The target was a four helix bundle protein from Bacteroidota.

Target sequence: MSCIFYTSQIKRAADSVVLNIAEGSTGQTKPVFKQFLGYSLRSAIEVVSCLFIAKKRDYLKQDQFSQLYSDYEILVKMITTLRNSLN

Starting nanobody, numbered sequentially along the chain: EVQLVESGGGLVQPGGSLTLSCAASGFTISTYSVAWYRQAPGKKRELVAGIFLGDITFYMDSVKGRFTISRDNAKNSVYLQMNSLRAEDTAVYYCAALRITYGSSRYWGQGTLVTVSS

The predicted pose of the binder on its target:
């Protein structure tokens, strides 16, 4: 999949993060919830990979890249902490 | 103007309690995930607790069982109830609101100081 900074592509990956958290949290056992949180983390990493590629190809300015990267770093820590709490 | 403002910090004795609030203005906090961070003198800012959409909460081990995060969408606010406070909880506490979209939005407050001292 192309990792170009386009609203539809980045938005879909970001939505997948949110949707996997929501799906995992509804009526699931702890192991299944952890699995969905794993899917969320992979989607967040995909967004981060797209950010690096977009920056390298000059689709993002340095300020935009730094802000988005920092935001996803925060998100990854939150999801990881939630996932670990289910151990 | 868009603002996220922490309040409720203060001086408290060990074993005491405080309620911190994180109030949003200029945007609707109900569509955001919110995390509380803290930074003790000379230390890195560390995650304390958070609340995702759907009111899914998590806590770091150091505060689990003592701290409770909650959301009040009618007041456009998130709260951190801190009980059984210890000296090591002394820090400046920050809330961060994060909404994941294609351009993601993030707001930080200026922080509120909590001092736990006998």
């Amino acid at each position: 999949m192309s990792c170009i900074f386009y609203t539809s592509q980045i938005k879909r990956a970001a939505d997948s993060v949110v949707l996997n958290i929501a799906e995992g949290s509804t009526g699931q056992t702890k192991p299944v919830f952890k699995q969905f949180l794993g899917y969320s983390l992979r989607s967040a990493i995909e967004v981060v990979s797209c950010l690096f590629i977009a920056k390298k190809r000059d689709y993002l300015k340095q300020d935009q890249f730094s802000q988005l990267y920092s935001d996803y770093e925060i998100l990854v820590k939150m999801i990881t902490t939630l996932r670990n709490s289910l151990n | 103007e868009v603002q996220l403002v922490e309040s409720g910090g203060g001086l408290v004795q060990p074993g005491g309690s405080l309620t911190l609030s994180c109030a949003a203005s200029g945007f609707t906090i109900s569509t955001y995930s919110v995390a509380w961070y803290r930074q003790a003198p000379g230390k890195k800012r560390e995650l304390v607790a958070g609340i995702f959409l759907g009111d899914i909460t998590f806590y770091m081990d150091s505060v689990k069982g003592r701290f409770t995060i909650s959301r009040d969408n009618a007041k456009n606010s998130v709260y951190l109830q801190m009980n059984s406070l210890r000296a090591e909880d002394t820090a400046v506490y920050y809330c961060a609101a994060l909404r994941i979209t294609y351009g993601s939005s993030r707001y930080w407050g200026q922080g509120t100081l909590v001092t736990v001292s006998s």

All structures and binding outcomes here were computed, and none was measured in an assay.

If the starting binder was changed by T57I, Y102E and R106S, it was predicted to bind the target more strongly. In CDR3, R106 had formed a salt bridge with target D71, hydrogen-bonded to target S70 and rested against target I74, whereas serine made only a hydrogen bond to D71. Binder Y102 had lain against target I10 and K11, but glutamate merely brushed K11. Position 57 in CDR2 still grazed target L82, and framework L47 gained contact with target M78. No single change could be credited, and all three were carried forward as the running best.

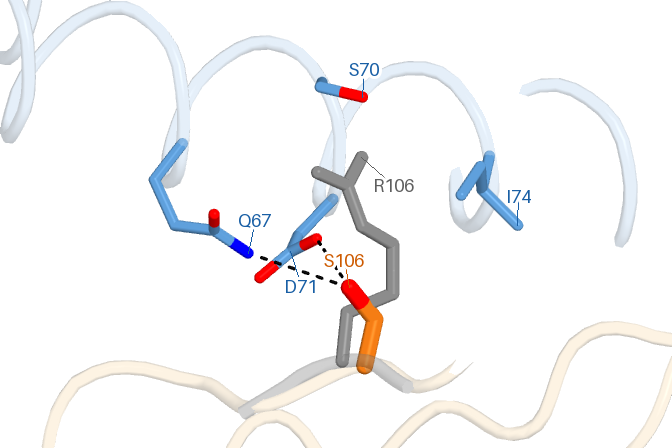
R106S beside target Q67, S70, D71 and I74, with the old side chain in gray, the new one in orange and target residues in blue. Here and below, any dashes link polar atoms that lie close in one sampled model; a bond that most other predictions lack is treated as absent in the text.

The mutant with L98I and I100L showed a predicted loss of affinity against the running best and was set aside. In CDR3, I98 kept leucine's contacts with target D71 and I74 but no longer reached L75. Binder L100 held target Y72 and L75 while losing V17 and V18. Both changes preserved size and hydrophobicity, which suggested that side-chain branching mattered at one or both positions.

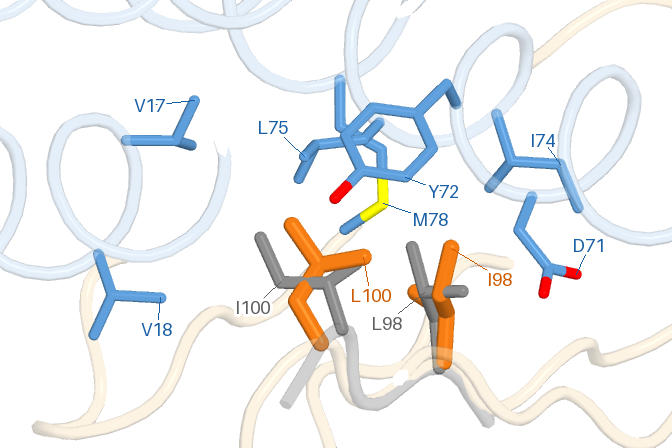
L98I and I100L with target V17, V18, D71, Y72, I74 and L75.

Incorporating S33N, F52I and L98F sharply reduced predicted affinity, and the mutant could not be placed reliably on the target. In the running best, F52 of CDR2 sat against the hydrophobic target residues I21, M78, I79 and L82, while S33 of CDR1 skimmed M78. Removing the ring at 52, adding one at 98 or enlarging 33 could each have spoiled the fit.

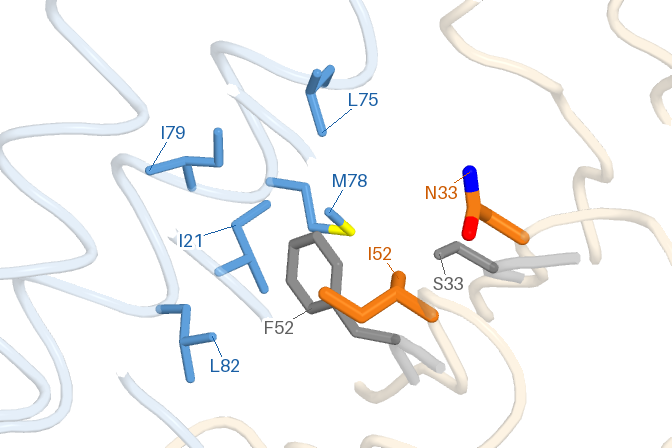
F52I and S33N with target I21, L75, M78, I79 and L82.

When V34F and F58N were introduced, the modelled complex was about as tight as before, and the running best was retained. Position 34 in CDR1 only grazed target M78 with either side chain. In CDR2, N58 kept phenylalanine's contacts with target T81 and L82 but lost M78, and binder I56 lost target F33. New backbone hydrogen bonds from binder S105 and S106 to target D71 may have offset the reduced packing.

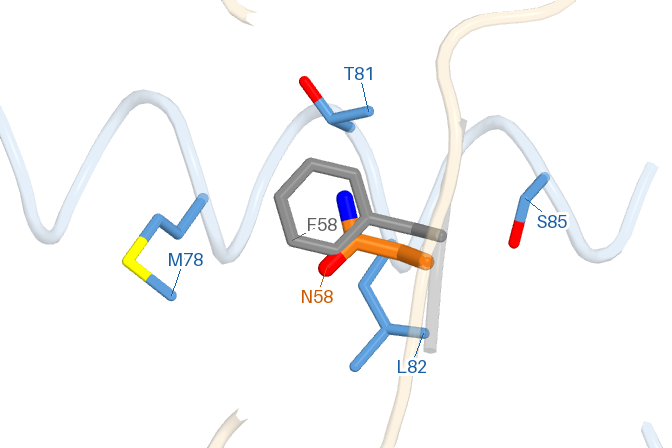
F58N with target M78, T81, L82 and S85.

If the running best was changed by Y59H and S105G, it was expected to bind less strongly, so neither change was kept. Position 59 in CDR2 lost its marginal contact with target T81, although framework M60 now leaned on that residue. Position 105 in CDR3 remained in glancing contact with target D71. These small shifts did not explain the decline.

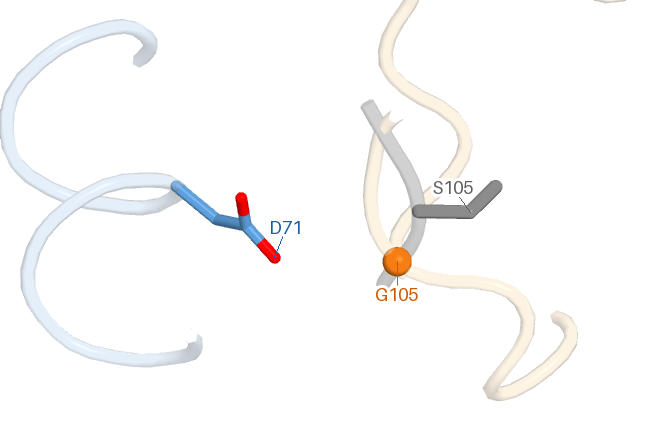
S105G with target D71.

The mutant with L53P and E102D gave a predicted gain in affinity and became the running best. Position 53 in CDR2 had no stable contact with the target before or after, and shortening the acidic side chain at 102 removed its faint contact with target K11. Elsewhere, binder S33 settled against target M78. Proline restricts the backbone and may have steadied the loop next to binder F52, but the effects of the two changes were not separated.

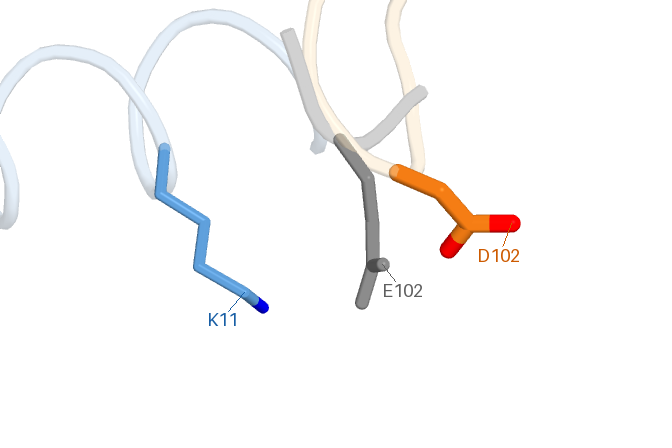
E102D with target K11.

Incorporating S33D greatly lowered the computed affinity and left no dependable binding pose. The serine had been resting against target M78. Aspartate is larger and carries a charge that is costly to bury beside a methionine, so either crowding or the loss of surrounding water was a plausible cause.

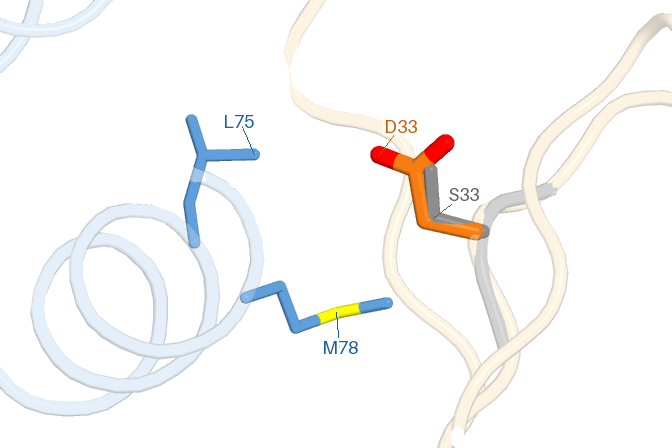
S33D laid onto the earlier design's pose, with target L75 and M78.

When S33G, L98T and I100D were introduced, the predicted complex was far weaker, and its arrangement was uncertain. In the running best, I100 lay among target A14, V17, V18, Y72 and L75, a largely nonpolar surface that probably suited aspartate poorly. Threonine also offered less hydrophobic surface than binder L98 had presented to target I74 and L75, and glycine removed the side chain facing target M78. Any of the three could have contributed.

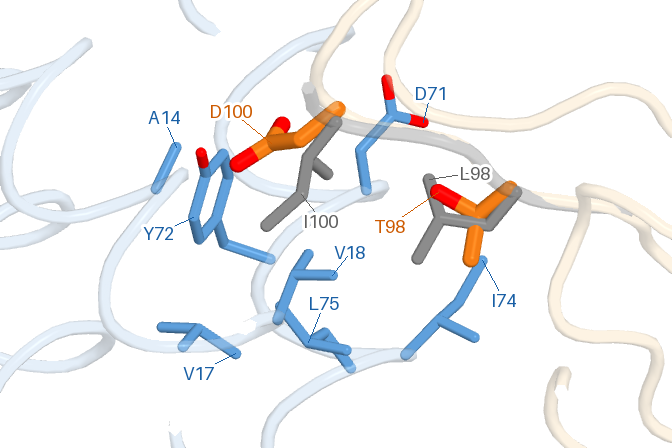
I100D and L98T laid onto the earlier design's pose, with target A14, V17, V18, D71, Y72, I74 and L75.

If the running best was changed by F52L and I100V, it was predicted to bind much less strongly, with no well-defined position on the target. Both changes made a hydrophobic side chain smaller. Leucine may have been unable to cover target I21, M78, I79 and L82 as the ring of binder F52 had, and valine offered less reach toward target A14, V17 and V18. This mutant alone could not distinguish those possibilities.

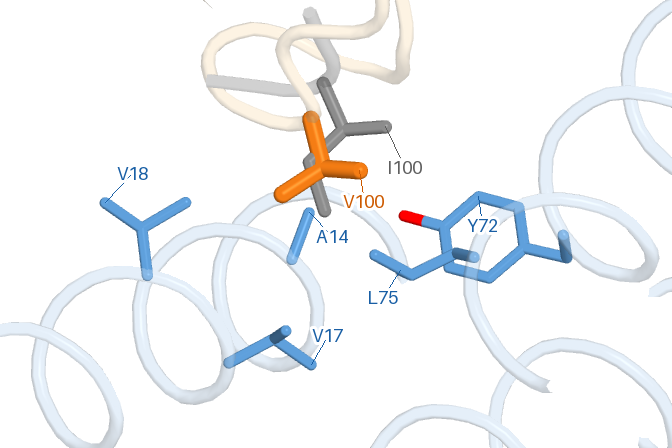
I100V with target A14, V17, V18, Y72 and L75.

The mutant with I100V alone showed a predicted affinity gain and became the running best. Valine stayed against target Y72 and L75 and gave up A14, V17 and V18, so those contacts appeared dispensable at this position, although their loss did not explain the improvement. The comparison also pointed to F52L as the damaging change in the preceding mutant, consistent with a need for the aromatic ring.

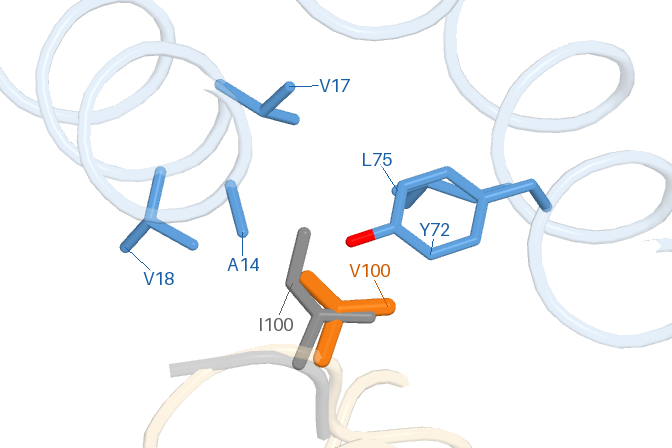
I100V with target A14, V17, V18, Y72 and L75.

Incorporating I51F, S104R and S106N cut predicted affinity steeply. In CDR3, S104 had hydrogen-bonded to target D71, and binder S106 to target Q67 and D71. Despite its complementary charge, R104 only brushed those two residues, while N106 made just a backbone hydrogen bond to D71. Position 51 in CDR2 grazed target M78 as before. The small serines probably fitted this polar patch better, though the added bulk at 51 could also have disturbed the binder.

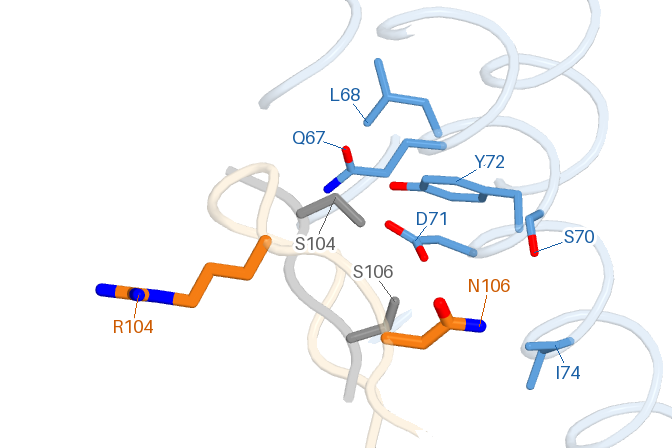
S104R and S106N with target Q67, L68, S70, D71, Y72 and I74.

When Y59I, L98K and S106F were introduced, the computed complex was much weaker and had no trustworthy geometry. Lysine put a charge where binder L98 had met target I74 and L75, and any attraction to nearby target D71 was apparently insufficient to rescue the mutant. Phenylalanine removed the hydroxyl from position 106, which had hydrogen-bonded to target Q67 and D71. Binder Y59 had only skimmed target T81, making it a less obvious cause.

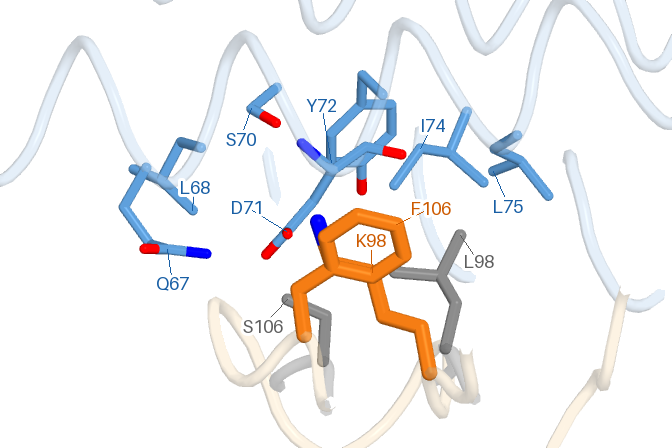
L98K and S106F laid onto the earlier design's pose, with target Q67, D71, I74 and L75.

If the running best was changed by Y59L and L98D, it was expected to bind far less strongly, and no reliable pose emerged. Aspartate at 98 would have faced the like charge of target D71 while offering little to the nonpolar target residues I74 and L75. That seemed the likelier cause, but every mutant altered at binder Y59 had also fared worse, so a role for the tyrosine could not be excluded.

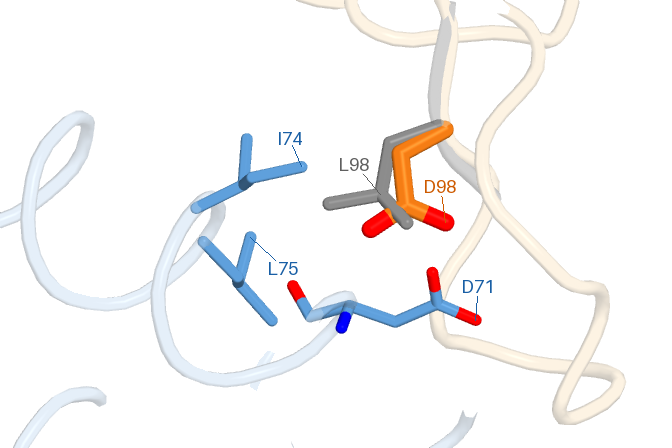
L98D laid onto the earlier design's pose, with target D71, I74 and L75.

The mutant with L98M gave a large predicted loss of affinity. Methionine retained contact with target D71 and L75 but not I74. Framework L47 also lost target M78, while binder S104 gained packing against target D71. Because this change was made alone, it indicated that hydrophobicity was not enough at 98, and that the branched shape of leucine probably helped it span both I74 and L75 of the target.

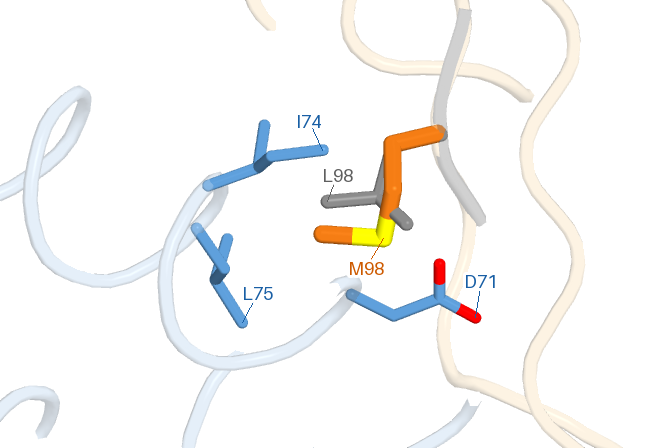
L98M with target D71, I74 and L75.

Incorporating V34T left predicted affinity essentially unaltered, and the change was not carried forward. Threonine, like valine, made only marginal contact with target M78. Together with the earlier mutant containing V34F, this suggested that the side chain at binder position 34 contributed little to the interface.

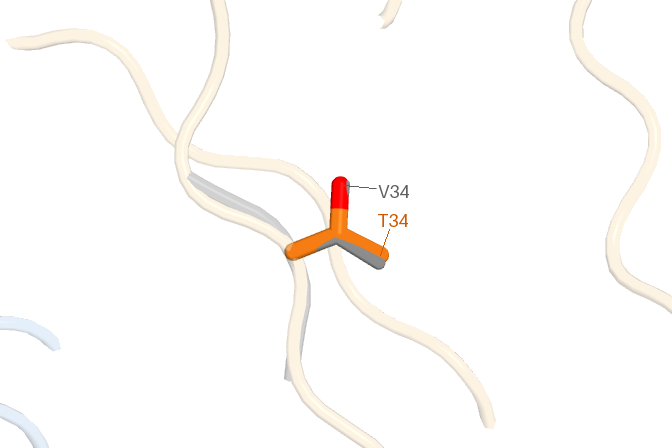
V34T, with no target residue close enough to be drawn.

When S33Y was introduced, the modelled complex was far weaker, and the binder could not be positioned with confidence. Serine had fitted closely against target M78, where there was probably no room for a tyrosine ring. Since aspartate alone had also been poorly tolerated, limited space was the simplest shared explanation.

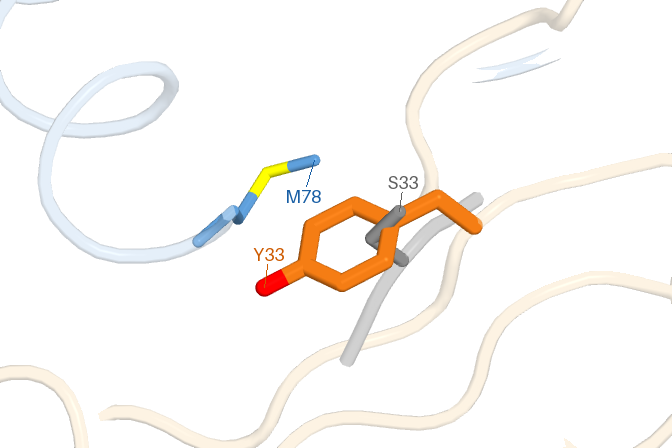
S33Y with target M78.

The best design overall was the mutant obtained by adding I100V alone, which differed from the start by L53P, T57I, I100V, Y102D and R106S. It was predicted to bind far better than the starting nanobody, with moderate confidence in the modelled interface.

Final sequence: EVQLVESGGGLVQPGGSLTLSCAASGFTISTYSVAWYRQAPGKKRELVAGIFPGDIIFYMDSVKGRFTISRDNAKNSVYLQMNSLRAEDTAVYYCAALRVTDGSSSYWGQGTLVTVSS

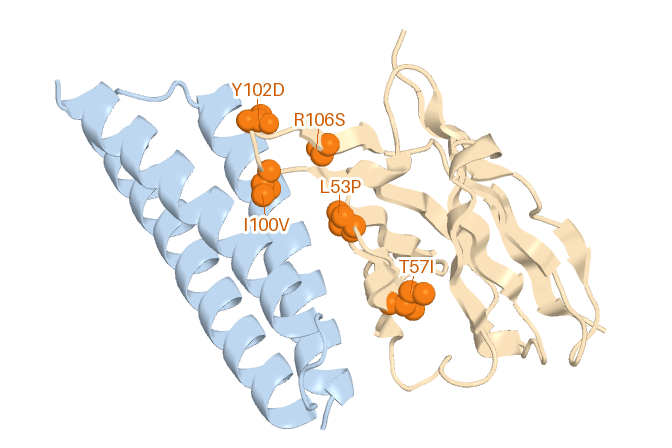
The whole final complex, with the target in pale blue, the binder in pale orange and side chains that differ from the start as orange spheres.

The predictions favored a binder that covered the hydrophobic face of the target's helices with closely matched side chains. The clearest preferences were for an aromatic F52 against target I21, M78, I79 and L82, and a branched L98 across target D71, I74 and L75. A small serine at 33 suited target M78, and a compact valine at 100 was preferred to isoleucine against target Y72 and L75. At the polar edge, binder S104 and S106 hydrogen-bonded to target D71, with S106 also reaching target Q67.

Around these positions, binder F58 lay against target M78, T81 and L82, although asparagine was tolerated there alongside V34F. Other contacts came from binder residues that were never varied: A35 met target M78; L47 met target K77, M78 and T81; I56 met target S25, F33 and L82; T101 met target V18; and framework W108 met target I74.

The predictions argued most directly against a bulky or acidic residue at binder position 33, leucine at 52 and methionine at 98. Charges at 98 or 100 and larger residues at 104 and 106 were also disfavored, though only in combination with other changes. Overall, the predictions favored a close hydrophobic fit bordered by small hydrogen-bonding side chains over larger residues that simply reached more of the target.